Biochemist: The target is a host-nuclease inhibitor protein from a viral metagenome: MSEAINDLKRCVKQYRDVDNEIRILNKNVYEKREARRIVEMEMCDLIKLRQFDSVDKLKIDDDGSTIKIQRPDTYSKAWSLSKKELESLVTGYFQSTNRFNAEECVTYIVEQRKKSLVGKEFEFSRVIPEE

The starting nanobody, numbered sequentially, is: QVQLQESGGGLVQAGGSLRLSCAASGSTSSIDLMGWYRQAPGKEREFVAGITSDGITIYADSVKGRFTISRDNDTVYLQMNSLKPEDTAVYYCAALVLLSREVLTLRTYWGQGTQVTVSS

Predicted starting complex, target first:
Amino acid sequence: MSEAINDLKRCVKQYRDVDNEIRILNKNVYEKREARRIVEMEMCDLIKLRQFDSVDKLKIDDDGSTIKIQRPDTYSKAWSLSKKELESLVTGYFQSTNRFNAEECVTYIVEQRKKSLVGKEFEFSRVIPEE
Amino acid sequence: QVQLQESGGGLVQAGGSLRLSCAASGSTSSIDLMGWYRQAPGKEREFVAGITSDGITIYADSVKGRFTISRDNDTVYLQMNSLKPEDTAVYYCAALVLLSREVLTLRTYWGQGTQVTVSS
């Protein structure tokens, strides 16, 4: 009995120590993401210049990685559908058709989401090659 | 799967009232759309009224002002007032049920129907 209590106490201390380290790392990640976002804003201003109109990738010779540029109106945002969004779309289908047809409803939802998912901002993503 | 059970039909004189109920069972999630259709002899099944999970209602023009749809969780009600002989029909409960949000799967379920007869 007392050995199990002591083992649990040890585990709790280890859990807290690891959790504290994770919290510190998360704070540092947040700060670095903000720094990267600021650099992305400056990159956006530069890549808008006419001399770069046809540039969709930037190679980094040092490590073989590339930065992929997604220009406005040329890409789709990642598909995601919350419960609240689904309820709104089902309501819109019903208001437009007065029907209970499941296949029609699915078609309506997909068409409405495709219209709303066109990316309107410049986006940057870095691709690191496999080793 | 989902089963719909209607009740409350019957014979009523013109100008009278009836209240239909439909209880859904077997669903593991909230039902997105419930409502009523009707079919008179020799006619196509027609929409009567529907209600969404968040309470938005729509009525066929022929029943506006006379019928009221309401909902309590997975039970839907149709209050039918000022009934006319042309309201005579079999009334069917309908439900549109979300089976999966991740692969966007919906299915329509129908009840067996309940007879409403309005005599002049």

Structural biologist: All the structures and binding effects we discuss are computed, not measured.

Biochemist: The first candidate combines G35W, S53K and A94M. What happens?

Structural biologist: Binder Ala94 packs against target Phe100, which Gly35 grazes, while Ser53 skims target Glu87. The combination is predicted to be deleterious. No reliable pose emerges; larger side chains may crowd Phe100, but no single change can be blamed.

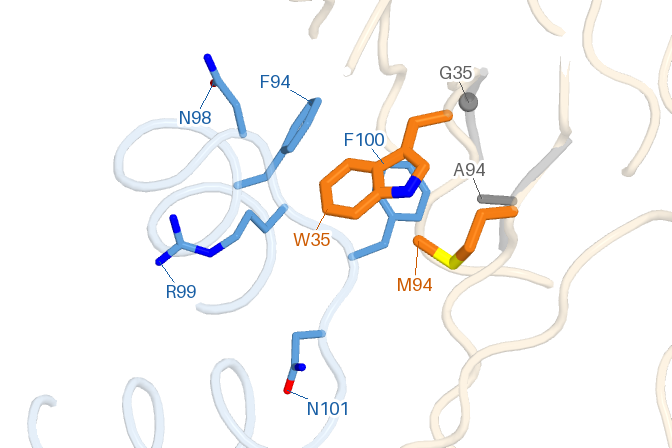
G35W and A94M overlaid on the parent's pose, with old side chains gray, new ones orange, and target residues, including Phe94 and Phe100, blue. These views use one predicted model apiece and draw its polar contacts as dashes; some don't hold up in repeat predictions, and the text doesn't count them.

Biochemist: What about I58N, in CDR2?

Structural biologist: Ile58 rests on target Phe94 and Gln95. The modelled interface improves, making this the new parent. Asn58 keeps the Phe94 contact and hydrogen-bonds to target Asn98, while binder Ile56 picks up Gln95. An amide probably suits this polar rim.

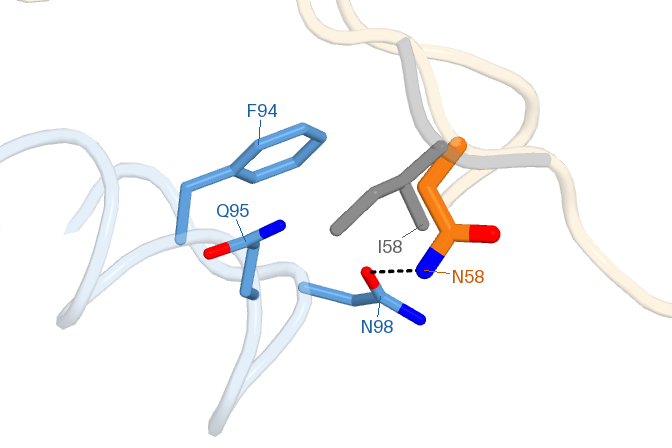
I58N beside target Phe94, Gln95 and Asn98.

Biochemist: And T108N, in CDR3?

Structural biologist: Thr108 hydrogen-bonds to the backbone of target Phe100 and Ala102 and lies against Phe100. This change is computed to be unfavorable. Asparagine preserves the bonds but packs against Ala102 instead, suggesting that threonine's branched shape fits Phe100 better.

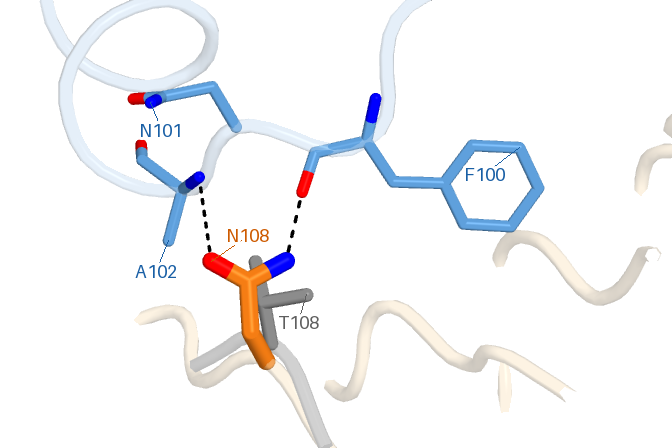
T108N with target Phe100, Asn101 and Ala102.

Biochemist: How does L33W fare in CDR1?

Structural biologist: Leu33 nestles against target Phe94 and Phe100. With tryptophan, the modelled interface deteriorates sharply. The binder cannot be placed with confidence, perhaps because the indole is too large for that space.

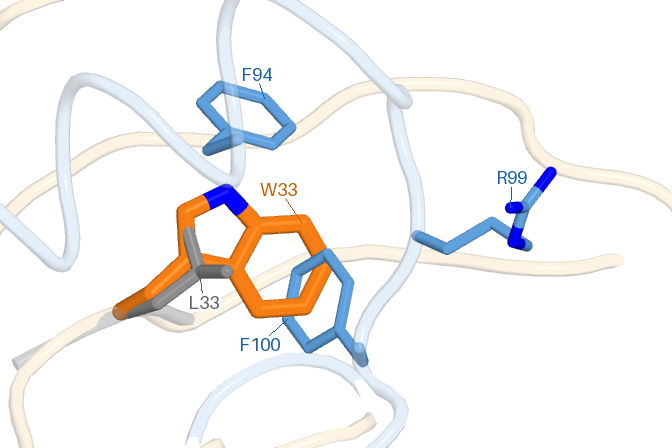
L33W overlaid on the parent's pose, near target Phe94, Arg99 and Phe100.

Biochemist: What does T57V do?

Structural biologist: Thr57, in CDR2, only brushes target Phe94. The change is predicted to be neutral, so the parent stays. Valine is equally peripheral, which probably explains the indifference.

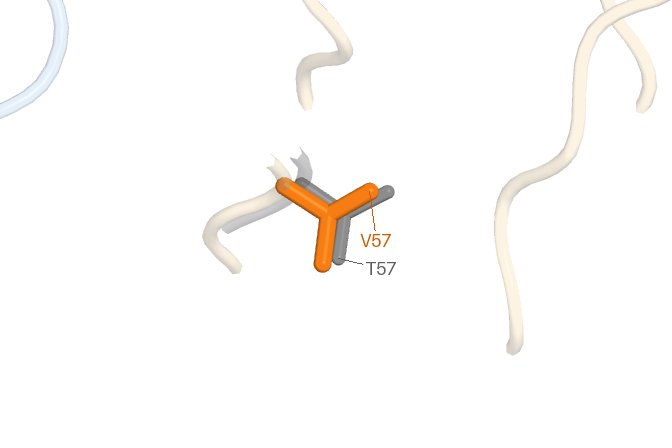
T57V, with no target residue close enough to draw.

Biochemist: Suppose L33I, T57I and R101L come together?

Structural biologist: Leu33 and Thr57 sit as before; in CDR3, Arg101 hydrogen-bonds to the backbone of target Leu81 and touches Ser82. The candidate is level with the parent by the score and is not kept. Ile33 adds target Val90, Ile57 stays marginal, and Leu101 trades the bond for packing on target Leu81, Lys83 and Leu86, retaining Ser82. Binder Asn58 gains a bond to target Phe94's backbone, but Thr52 and Thr108 lose their packing on target Thr91 and Phe100, respectively. Gains and losses may cancel.

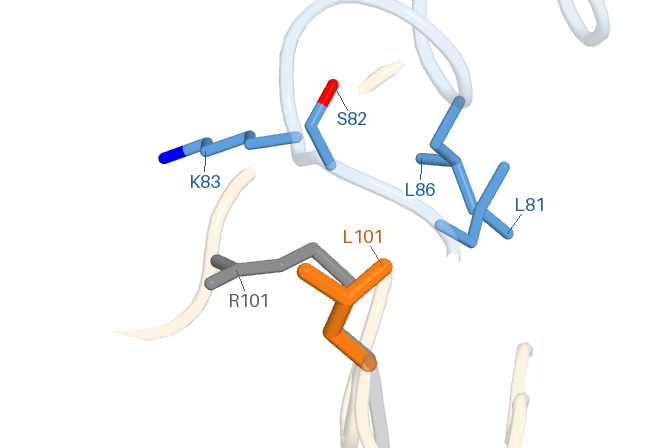
R101L among target Leu81, Ser82, Lys83 and Leu86.

Biochemist: And D32L, in CDR1?

Structural biologist: Asp32 touches target Val90 and lies near the similarly charged Glu87. The modelled interaction gets stronger, and this candidate becomes the parent. Leucine still meets Val90, probably offering a better hydrophobic match while removing the repulsion.

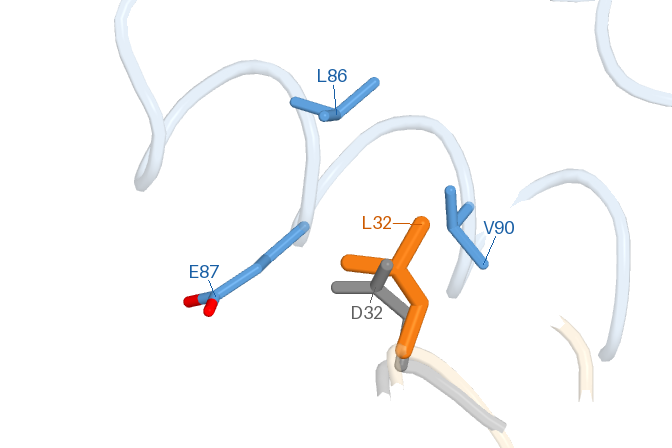
D32L near target Leu86, Glu87 and Val90.

Biochemist: What about S29K, in the same loop?

Structural biologist: Ser29 scarcely reaches target Lys83. The computed effect is neutral, and serine stays. Lys29 makes a backbone hydrogen bond with Lys83, so the contacts don't explain the lack of gain.

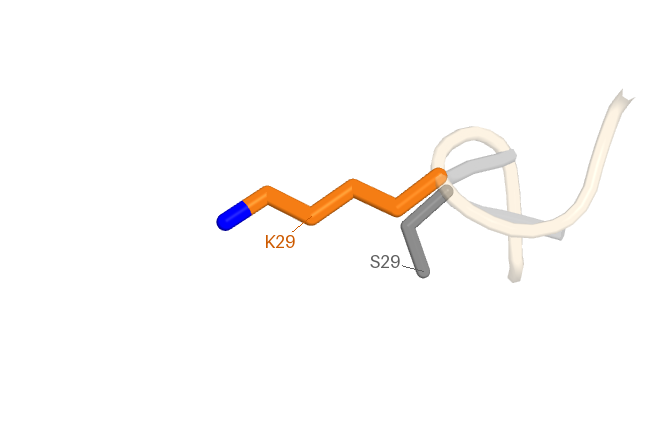
S29K, with no target residue within drawing range.

Biochemist: How do T52I, L98K and T108K fare together?

Structural biologist: Thr52 in CDR2 contacts target Thr91 and Phe94, Leu98 in CDR3 meets target Leu86, and Thr108 holds the backbone around target Phe100. This candidate is far inferior by the score. It has no dependable pose; placing charges against hydrophobic surfaces could be costly, though the changes aren't separated.

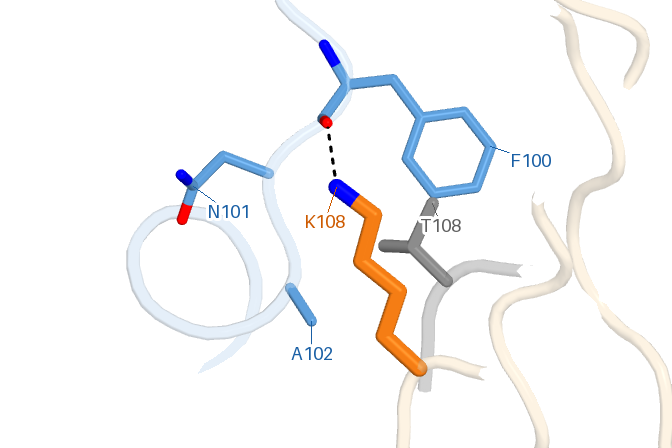
T108K with target Phe100, Asn101 and Ala102.

Biochemist: And D54L, R101L and V103S?

Structural biologist: Asp54 in CDR2 grazes target Thr91. Arg101 bonds to target Leu81's backbone and lies along Ser82, Lys83 and Leu86, while Val103 in CDR3 has no lasting contact. The set is predicted to be beneficial and joins the parent.

Leu54 now rests on target Glu87, Leu101 covers target Leu81, Lys83 and Leu86, and Ser103 remains unengaged. Binder Ser29, Thr52 and Ser53 gain hydrogen bonds with target Lys83, Thr91 and Glu87, respectively, although binder Leu96 loses target Phe100. Removing another acid near Glu87 may help, but no change is isolated, and R101L also appears in a neutral candidate.

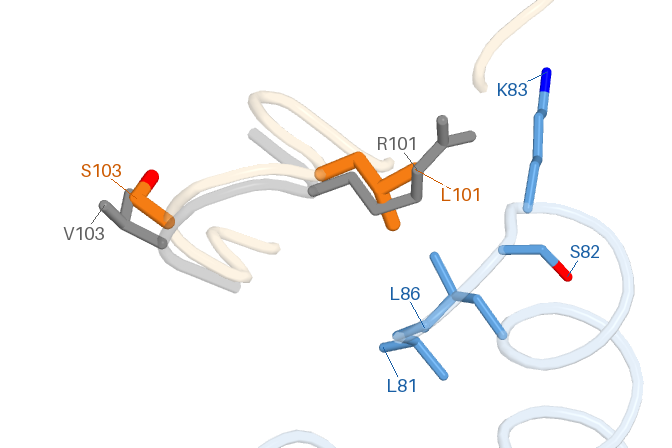
R101L and V103S, shown with target Leu81, Ser82, Lys83 and Leu86.

Biochemist: What does L54Q do from there?

Structural biologist: Leu54 leans on target Glu87. The modelled interface holds steady, so leucine remains. Glutamine keeps that packing and hydrogen-bonds to target Ser88 and Thr91, but binder Ser53 loses its bond to Glu87, possibly an even trade.

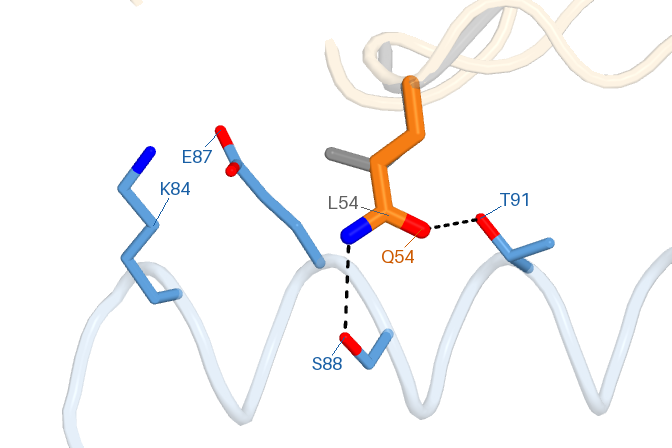
L54Q beside target Lys84, Glu87, Ser88 and Thr91.

Biochemist: And I56E, also in CDR2?

Structural biologist: Ile56 spans target Thr91 and Gln95. The change is computed to be neutral and is left behind. Glutamate retains only Thr91, suggesting the Gln95 contact is dispensable.

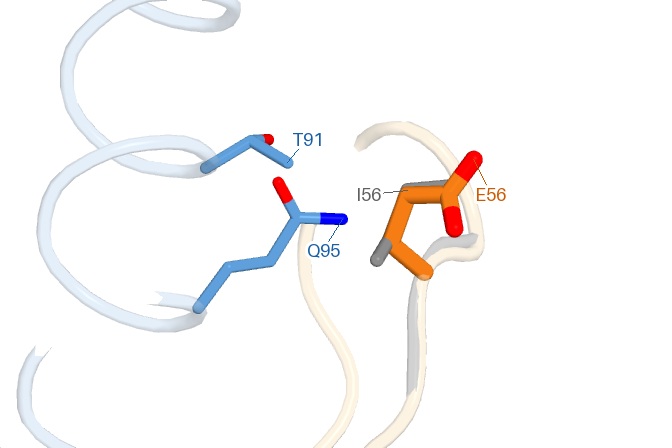
I56E with target Thr91 and Gln95.

Biochemist: How about A95V, in CDR3?

Structural biologist: Ala95 makes glancing contact with target Phe100. By the score, the candidate is equivalent, and the parent stands. Valine stays marginal, while binder Ser29, Phe47 and Leu101 lose contacts with target Lys83, Phe100 and Leu81, respectively. Why those losses cost so little is unclear.

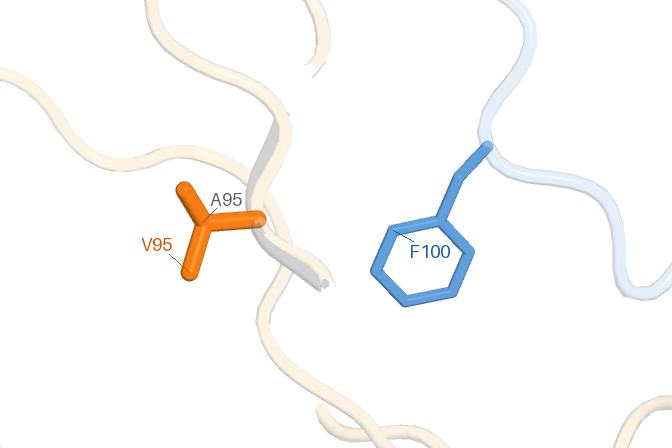
A95V near target Phe100.

Biochemist: What happens with G50D, L98H and T108F?

Structural biologist: Gly50 in CDR2 skims target Phe94 and Phe100; binder Leu98 meets target Leu86, and Thr108 bonds to the backbone of target Phe100 and Ala102. The modelled interaction gets much weaker. No trustworthy pose results. A charge beside aromatic rings, poorer hydrophobic packing or crowding at position 108 could each contribute.

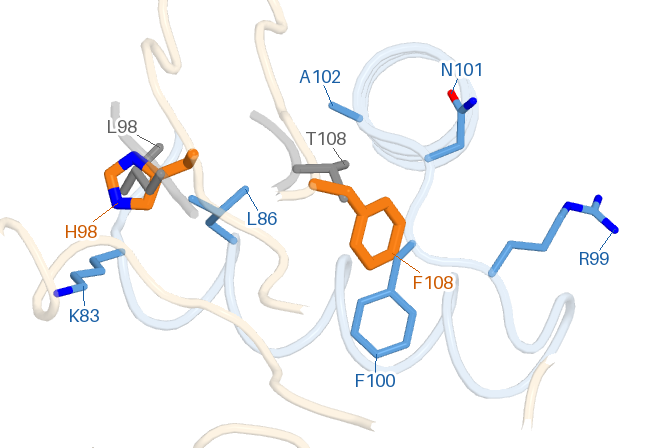
T108F and L98H overlaid on the parent's pose, with target residues including Leu86, Phe100 and Ala102.

Biochemist: And Y59P?

Structural biologist: Tyr59, in CDR2, lightly touches target Asn98. Proline is predicted to be neutral and is not adopted. It makes no persistent contact, and binder Thr108 loses its packing on target Phe100. Position 59 seems to contribute little directly.

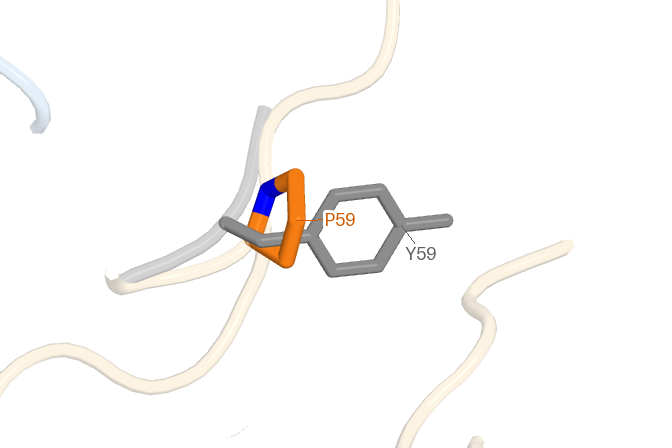
Y59P, with no target residue near enough to show.

Biochemist: Which design comes out best overall?

Structural biologist: The one carrying D32L, D54L, I58N, R101L and V103S. It is far superior to the start by the score, with moderate confidence in its predicted interface: QVQLQESGGGLVQAGGSLRLSCAASGSTSSILLMGWYRQAPGKEREFVAGITSLGITNYADSVKGRFTISRDNDTVYLQMNSLKPEDTAVYYCAALVLLSLESLTLRTYWGQGTQVTVSS

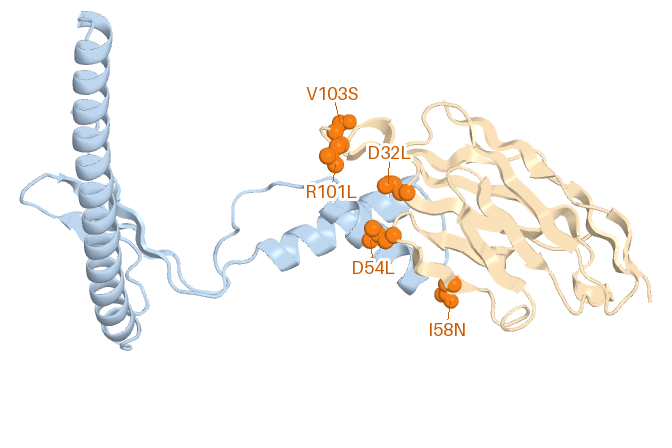
The final complex, with the target pale blue, the binder pale orange, and side chains that differ from the start as orange spheres.

Biochemist: So what does this target want from a binder?

Structural biologist: The predictions favor a snug hydrophobic fit around target Phe94 and Phe100, supplied by binder Leu33, Ala94 and the framework's Tyr37 and Phe47. Tyr37 and Thr108 also hydrogen-bond to the target's backbone. Binder leucines at 32, 96, 98, 101, 104 and 106 cover the helical surfaces, while Thr52, Ser53 and Asn58 provide hydrogen bonds at the rim.

The predictions disfavor acids near target Glu87, tryptophan at binder position 33, and replacing Thr108. Less certainly, since those changes come in groups, they argue for keeping binder positions 35, 50 and 94 small and position 98 hydrophobic.